User: The target is a stress responsive protein from Burkholderiales: MLRHIVMWTLKRPEDAPKVKALLDSCKGLVPGMYEFDVGIKTEGLEANCDVVLVSTFETKDALAAYIPHPHHQGVVAQIREMAATRHVVDFNV

The starting binder is a 115-residue nanobody: QLQLVESGGGLVQAGGSMRLSCAASRNVDYYEVGWHRQAPGKQRELVAKIILGLKIYADSVKGRFTISRDNTKNTVYLQMNSLKVEDTAVYYCAANKNPLTPDYWGQGTQVTVSS

The two are predicted to dock like this:
Amino acid sequence: MLRHIVMWTLKRPEDAPKVKALLDSCKGLVPGMYEFDVGIKTEGLEANCDVVLVSTFETKDALAAYIPHPHHQGVVAQIREMAATRHVVDFNV
Amino acid sequence: QLQLVESGGGLVQAGGSMRLSCAASRNVDYYEVGWHRQAPGKQRELVAKIILGLKIYADSVKGRFTISRDNTKNTVYLQMNSLKVEDTAVYYCAANKNPLTPDYWGQGTQVTVSS
Repeated sequence: MLRHIVMWTLKRPEDAPKVKALLDSCKGLVPGMYEFDVGIKTEGLEANCDVVLVSTFETKDALAAYIPHPHHQGVVAQIREMAATRHVVDFNV
Repeated sequence: QLQLVESGGGLVQAGGSMRLSCAASRNVDYYEVGWHRQAPGKQRELVAKIILGLKIYADSVKGRFTISRDNTKNTVYLQMNSLKVEDTAVYYCAANKNPLTPDYWGQGTQVTVSS
């Protein structure tokens, strides 16, 4: 299985609910999407990012189908206008 | 409970235009709202969906149909132009938050395109 984790900082932290709603709309887009959880930083806890995606794909092929999916690409374009930084790691579990 | 009520369906000649409305009983700003259709003898299919600024269309309607929303009225619209006989179907409004499977459905409105 493949874990796909992405963290963003936003130009305006108050946009986090919009980014979460857009990411949540990607849940179930492709076969083999196992876990797909979006978190917004908790007030009062130290954080250096605003939004995190924690997802798991059954195979590399499932992730490869997700990345170019037209819905996902539309979401990425919307998030890019709100994001200041993006960090990503993919790893086997 | 979220209620969705469709309106605007009816009979139209091929090449004509029609606008469908989906009125939501409360705020749907962070919902994915979409139009689906079911023609006789066929499975229900997605026509168009909108979430925030993102709009997605089925290939069969791209360039002819436009989805839009008015959040002050909790209403989502489907503008249908250059209608074809194959667009004849019952059109359903649907909404979901998570997962993509719609949680709420309207009653449907008939669109009939005559040649």

Where do they meet?

Reply: The site covers two helical stretches of the target, Pro17 to Ser25 and Pro70 to Gln78, and a loop from Lys27 to Leu29. The binder's CDR1 sets Tyr30 against the first stretch. In CDR2, Ile51 and Leu52 touch that same stretch, while Leu54 meets the second and Lys49 hydrogen-bonds to target His71. CDR3 reaches the loop with Leu100. Numbering is sequential along each chain, with no antibody scheme applied. All structures and outcomes here are computed predictions, not laboratory measurements.

User: What does p.Leu54Ser do to the binder?

Reply: Leu54 in CDR2 rests on target His71 and Gly74. The change brings a large predicted loss, and the candidate cannot be placed reliably on the target. Serine is probably too small and polar to cover this helix as leucine does. The starting design remains the parent sequence.

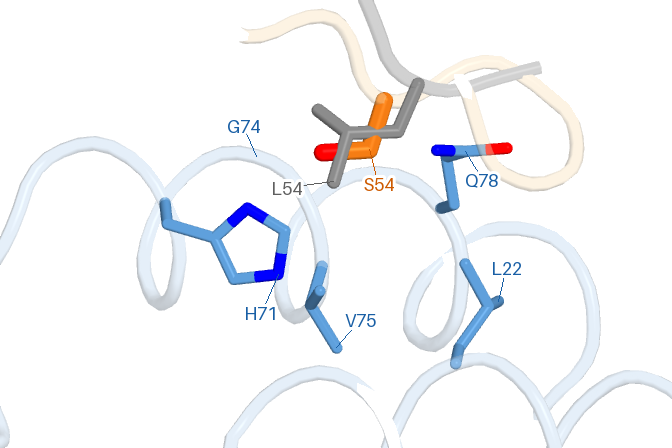
Close-up of p.Leu54Ser near target His71, Gly74 and Val75, with the old side chain gray, the new one orange and target residues blue. The close-ups each come from a single predicted structure, whose polar contacts are dashed; only those that persist from model to model count as bonds in the text.

User: And p.Gly53Asp?

Reply: Gly53 in CDR2 only grazes target Gln78. Predicted affinity rises. Aspartate also just grazes it, but binder Leu54 now reaches target Val75, and binder Asn98 meets target Asp24. Replacing a flexible glycine may steady the loop and help seat its neighbors. This candidate becomes the parent sequence.

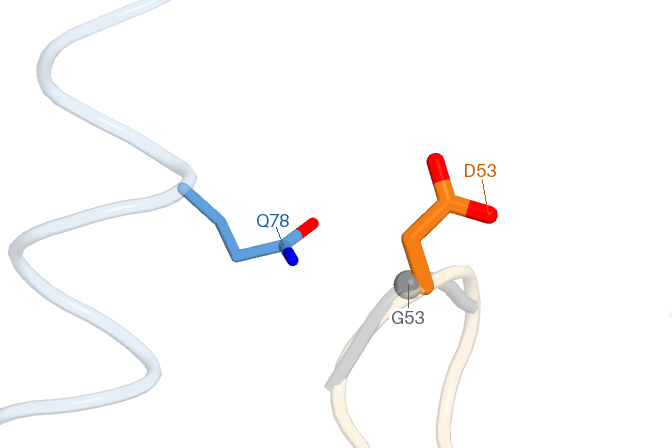
The change p.Gly53Asp beside target Gln78.

User: What about p.Tyr30Trp with p.Ile56Tyr?

Reply: Tyr30 in CDR1 lies across target Pro17, Lys18 and Ala21, and Ile56 in CDR2 touches target His71. The predicted effect is strongly negative, with no dependable binding pose. Both replacements are bulkier and may crowd the interface, though their effects cannot be separated. Neither is kept.

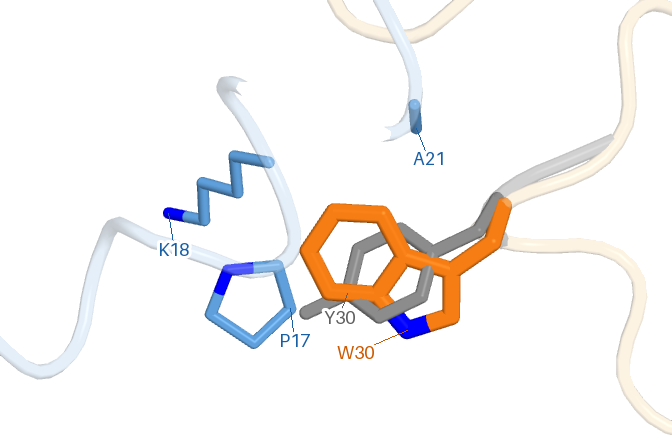
The change p.Tyr30Trp, laid onto the earlier design's pose, with target Pro17, Lys18 and Ala21.

User: How does p.Glu32Ile fare?

Reply: Glu32 in CDR1 makes marginal contact with target Ser25 and His71. This is a large predicted gain. Isoleucine settles against target Ser25, binder Asn98 shifts from target Asp24 to Ser25, and binder Pro99 picks up target Leu29. A nonpolar side chain probably fits here without the cost of partly burying a charge. The change joins Asp53 in the parent sequence.

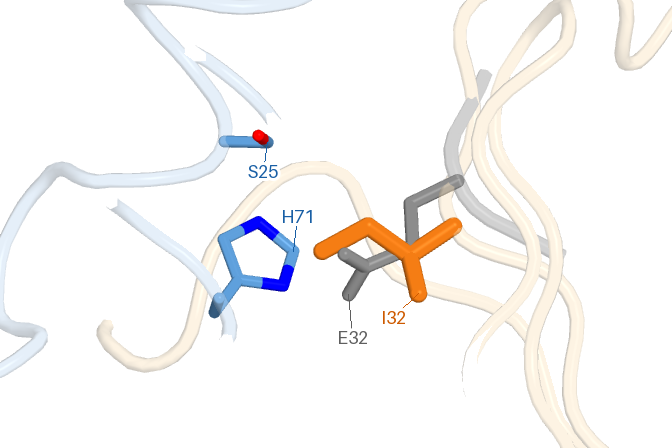
The change p.Glu32Ile with target Ser25 and His71.

User: Suppose p.Leu54Ile comes with p.Leu100Phe.

Reply: Leu54 now sits on target Gly74 and Val75, and Leu100 in CDR3 on target Lys27 and Gly28. Predicted affinity falls sharply, and no trustworthy pose emerges. Isoleucine branches closer to the backbone and phenylalanine adds a rigid ring, so either could spoil the fit despite being hydrophobic. The parent sequence stands.

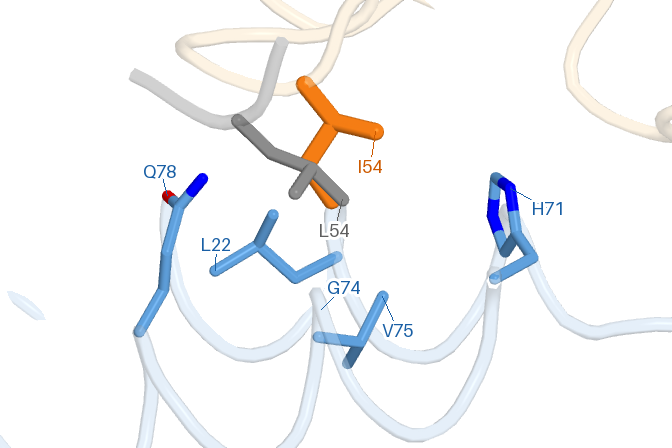
The change p.Leu54Ile among target Leu22, His71, Gly74, Val75 and Gln78.

User: What happens with p.Leu52Val?

Reply: Leu52 in CDR2 leans on target Lys18 and Leu22. The predicted effect is about neutral. Valine keeps both partners, and binder Ile51 gains contact with target Ala21, so a shorter hydrophobic side chain seems sufficient. The parent sequence stays as it is.

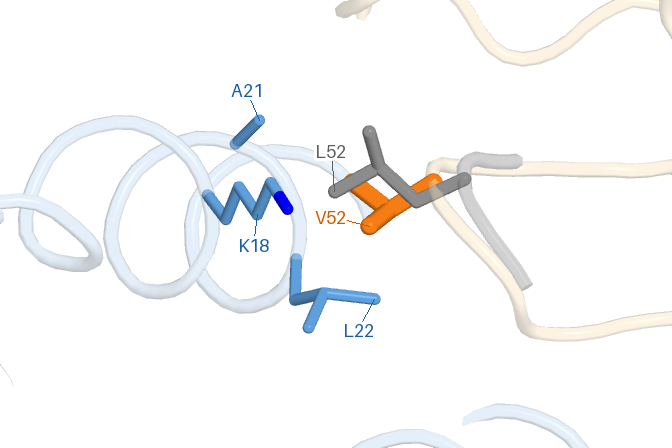
The change p.Leu52Val facing target Lys18, Ala21 and Leu22.

User: And p.Leu100Glu?

Reply: Leu100 lies against the target loop at Lys27 and Gly28. Predicted affinity is essentially unchanged. Glutamate touches the same residues, with no salt bridge to the lysine apparent. Its carbon stem may stand in for leucine while its charge stays in water. The change is not carried forward.

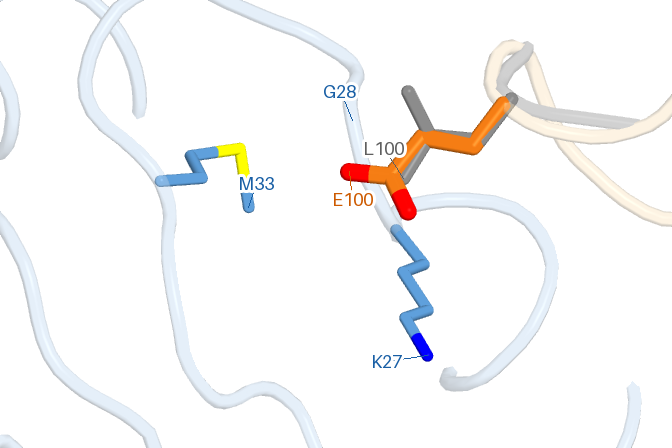
The change p.Leu100Glu near target Lys27, Gly28 and Met33.

User: What does p.Lys97Ser do?

Reply: Lys97 in CDR3 merely brushes target Asp24 and Ser25. The result is a large predicted loss. Serine has no lasting target contact, binder Asn98 leaves target Ser25 and Lys27, and binder Ile51 leaves target Leu22. The lysine may support the shape of CDR3 or complement the charge of target Asp24, so light contact need not mean a minor role. Lys97 stays.

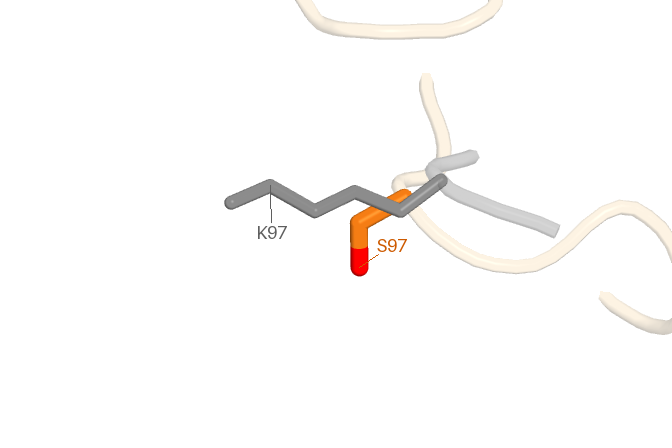
The change p.Lys97Ser, with no target residue near enough to be drawn.

User: How about p.Leu54Ser in the current parent sequence?

Reply: Here Leu54 covers target Gly74 and Val75. The predicted effect is negative. Serine holds on to Gly74 but loses Val75. The backbones of binder Ile51 and Asp53 gain hydrogen bonds to target Gln78, and Asp53 presses against it, but these apparently fail to replace leucine's hydrophobic contact. Leucine is retained.

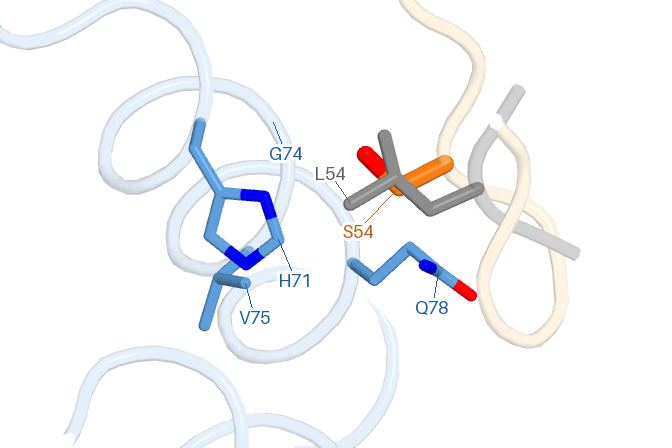
The change p.Leu54Ser with target His71, Gly74, Val75 and Gln78.

User: What follows from p.Ile51Asn?

Reply: Ile51 in CDR2 contacts target Leu22. Predicted affinity falls steeply, leaving the binder's placement uncertain. Asparagine is similar in size, but its amide probably finds no good hydrogen-bond partner against a leucine. The change is dropped.

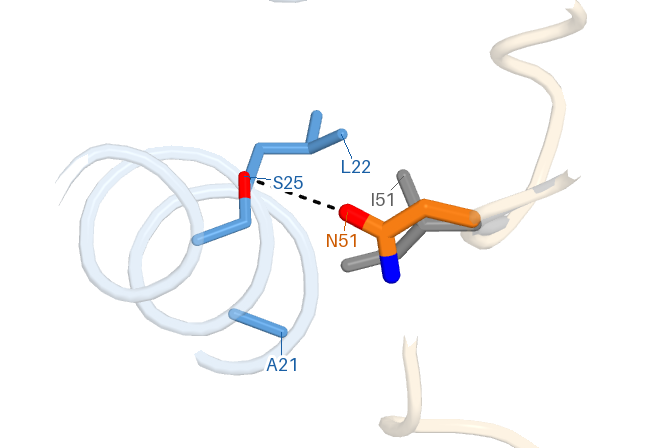
The change p.Ile51Asn beside target Ala21, Leu22 and Ser25.

User: And from p.Asp53Ile?

Reply: Asp53 has only a glancing contact with target Gln78. This is a predicted loss, even though isoleucine sits more fully against that glutamine. The contacts do not explain it, but a branched, nonpolar side chain may suit this part of the binder's loop poorly. Asp53 remains.

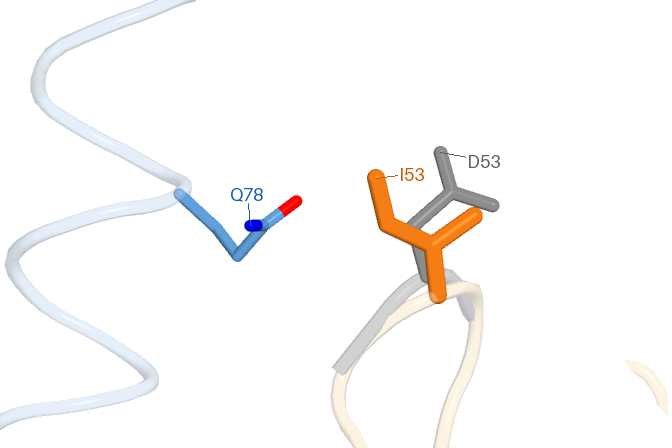
The change p.Asp53Ile next to target Gln78.

User: What about p.Leu54Pro?

Reply: Leu54 meets the target helix at Gly74 and Val75. The predicted effect is strongly negative, and no convincing complex forms in the model. Proline lacks leucine's reach and restricts the backbone, so it may both uncover the helix and distort CDR2. The parent sequence is unchanged.

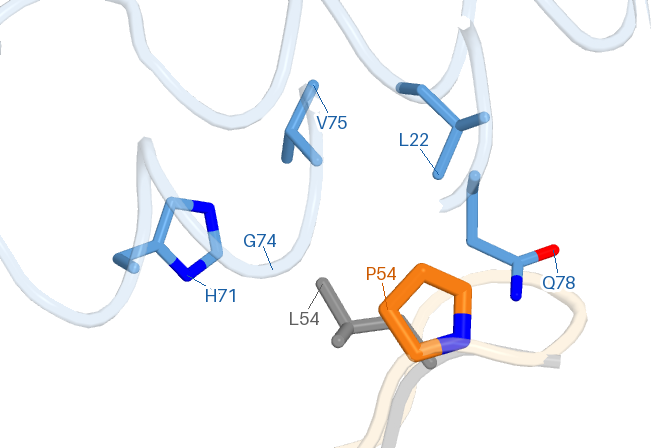
The change p.Leu54Pro among target Leu22, His71, Gly74, Val75 and Gln78.

User: How does p.Asp53Gln compare?

Reply: Asp53 just skims target Gln78. Predicted affinity holds about level, and glutamine makes the same faint contact. With glycine and isoleucine both behind aspartate, this suggests that the position prefers a polar side chain but needs no charge. The parent sequence keeps aspartate.

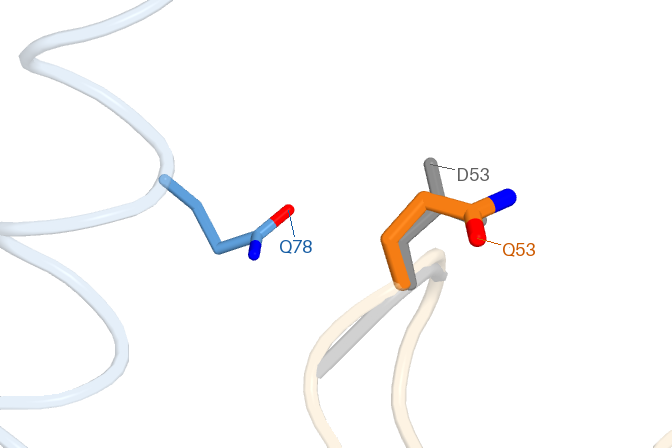
The change p.Asp53Gln alongside target Gln78.

User: What if p.Asp29Glu is paired with p.Leu52Val?

Reply: Asp29 in CDR1 has no consistent target contact, while Leu52 touches target Lys18 and Leu22. The predicted effect is positive. Valine preserves both contacts, and Glu29 just reaches target Lys18. Since p.Leu52Val alone is neutral in the same parent sequence, the glutamate likely makes the difference, at least alongside valine, perhaps by bringing its negative charge nearer the lysine. Both changes are carried forward.

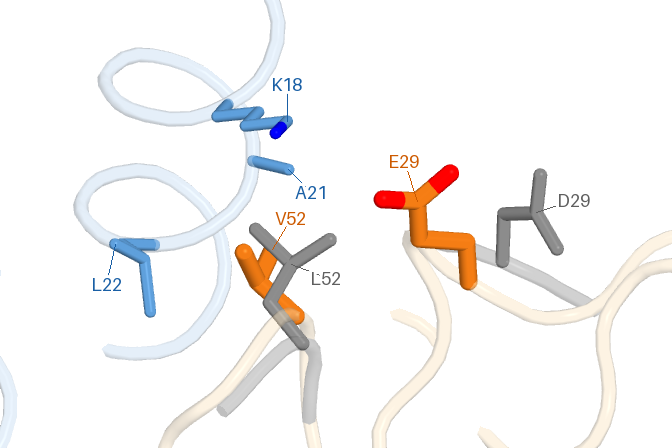
The changes p.Leu52Val and p.Asp29Glu with target Lys18, Ala21 and Leu22.

User: And p.Tyr30Leu with p.Leu100Thr?

Reply: Tyr30 covers target Pro17, Lys18 and Ala21, and Leu100 covers target Lys27 and Gly28. The pair gives a large predicted loss. Leu30 keeps the tyrosine's partners, binder Glu29 forms a salt bridge with target Lys18, and binder Ile51 adds target Ala21. However, Thr100 makes no stable contact, binder Asn98 loses target Ser25 and Lys27, and binder Pro99 loses target Gly28. A loosened CDR3, the missing aromatic ring or both could be responsible. Neither change is kept.

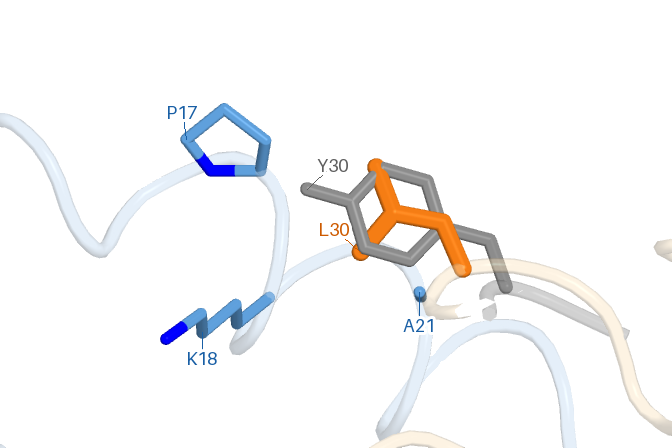
The change p.Tyr30Leu against target Pro17, Lys18 and Ala21.

User: What does p.Val52Phe do?

Reply: Val52 rests against target Lys18 and Leu22. Predicted affinity falls a long way. Phenylalanine adds target Ala21, and the backbone of binder Asp53 hydrogen-bonds to target Gln78. Meanwhile, binder Tyr30 loses target Lys18, and binder Leu54 trades target Val75 and Gln78 for His71. The ring seems too big for the space and probably displaces its neighbors. Valine stays.

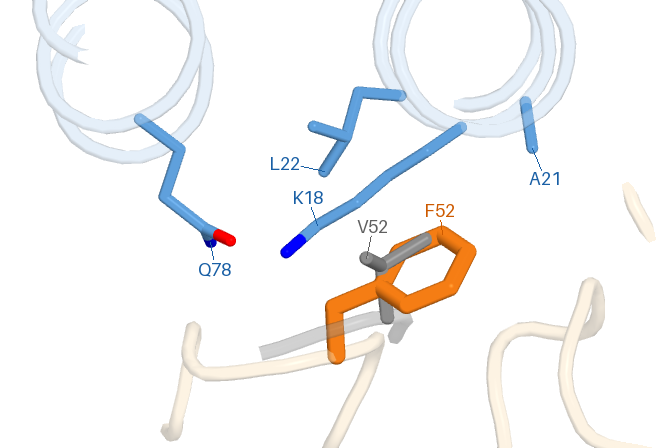
The change p.Val52Phe with target Lys18, Ala21, Leu22 and Gln78.

User: How about p.Tyr30Leu together with p.Val52Leu?

Reply: Tyr30 spans target Pro17, Lys18 and Ala21, and Val52 touches target Lys18 and Leu22. The predicted effect is strongly negative. Leu52 keeps both contacts, but Leu30 misses target Pro17, and binder Leu54 loses target Gln78. Leucine and valine are interchangeable at binder position 52 in an earlier parent sequence, so suspicion falls on losing tyrosine's broad ring, although no candidate isolates that change. The pair is set aside.

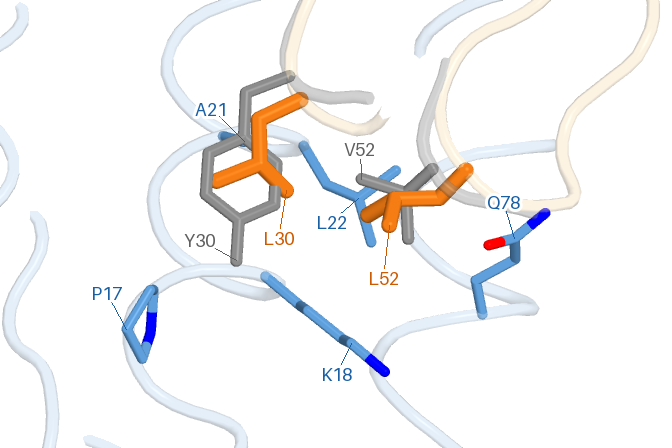
The changes p.Tyr30Leu and p.Val52Leu near target Pro17, Lys18, Ala21, Leu22 and Gln78.

User: And p.Val52Asp?

Reply: Val52 contacts Lys18 and Leu22 on the target helix. The change brings a large predicted loss. Aspartate touches the same residues, so the contacts alone give no explanation. Burying a carboxylate against the target's leucine probably costs more than the nearby lysine can repay. The parent sequence retains valine.

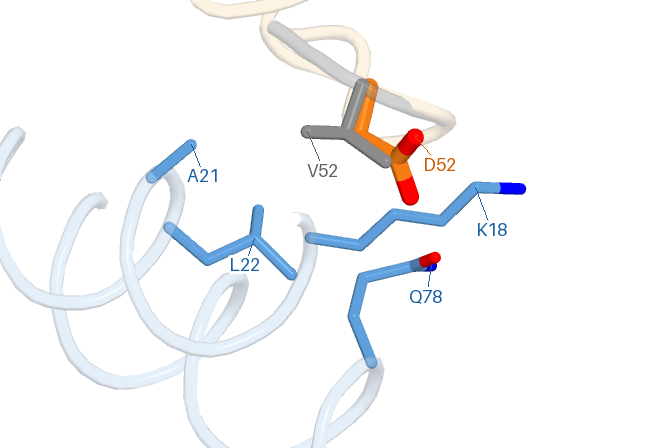
The change p.Val52Asp facing target Lys18, Ala21, Leu22 and Gln78.

User: What about p.Asp53Asn with p.Asn98Glu?

Reply: Asp53 lightly touches target Gln78, and Asn98 in CDR3 lies on target Ser25 and Lys27. Predicted affinity falls sharply. Asn53 keeps the light contact, but Glu98 finds no steady partner, binder Pro99 moves from target Gly28 to Ser25, and binder Leu100 loses target Lys27. Since glutamine is tolerated at binder position 53, the longer, charged Glu98 is the likelier cause, perhaps repelled by target Asp24, though neither change appears alone. Both are dropped.

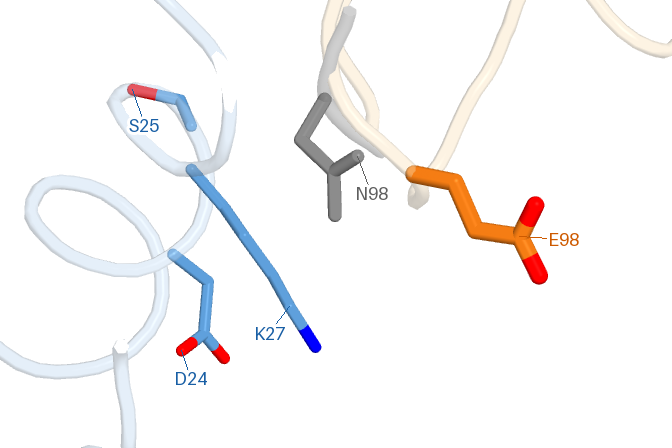
The change p.Asn98Glu near target Asp24, Ser25 and Lys27.

User: Which candidate is best overall?

Reply: The one carrying p.Asp29Glu, p.Glu32Ile, p.Leu52Val and p.Gly53Asp. It shows a large predicted gain over the start, and its interface is modelled with confidence.

Its sequence is: QLQLVESGGGLVQAGGSMRLSCAASRNVEYYIVGWHRQAPGKQRELVAKIIVDLKIYADSVKGRFTISRDNTKNTVYLQMNSLKVEDTAVYYCAANKNPLTPDYWGQGTQVTVSS

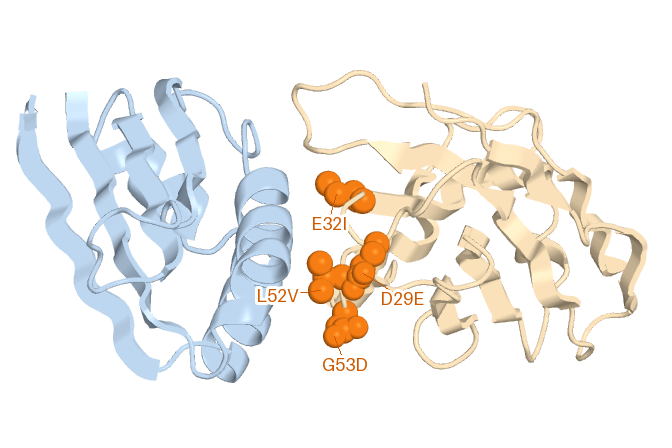
The whole final complex, with the target pale blue, the binder pale orange and side chains that differ from the start as orange spheres.

User: What does this target want from a binder?

Reply: The predictions favor closely fitted, mostly nonpolar side chains along the target's helices. On one helix, that means binder Tyr30 over target Pro17, Lys18 and Ala21, Ile32 on target Ser25, Ile51 on target Leu22, and valine or leucine at position 52 against target Lys18 and Leu22. On the other, binder Leu54 covers target Gly74, Val75 and Gln78, while binder Lys49 and Ile56 meet target His71.

At the binder's edges, they favor a polar residue at 53 and probably glutamate at 29. In CDR3 they favor keeping Lys97, with Asn98, Pro99 and either leucine or glutamate at 100 lying along target Ser25 and the following loop.

They disfavor serine or proline at binder position 54, asparagine at 51, phenylalanine or aspartate at 52, glutamate at 32, glycine or isoleucine at 53, and serine at 97. Replacing binder Tyr30, Ile56 or Asn98 also looks risky, though that evidence comes only from paired changes. In these predictions, an extra hydrogen bond or salt bridge does not make up for lost packing.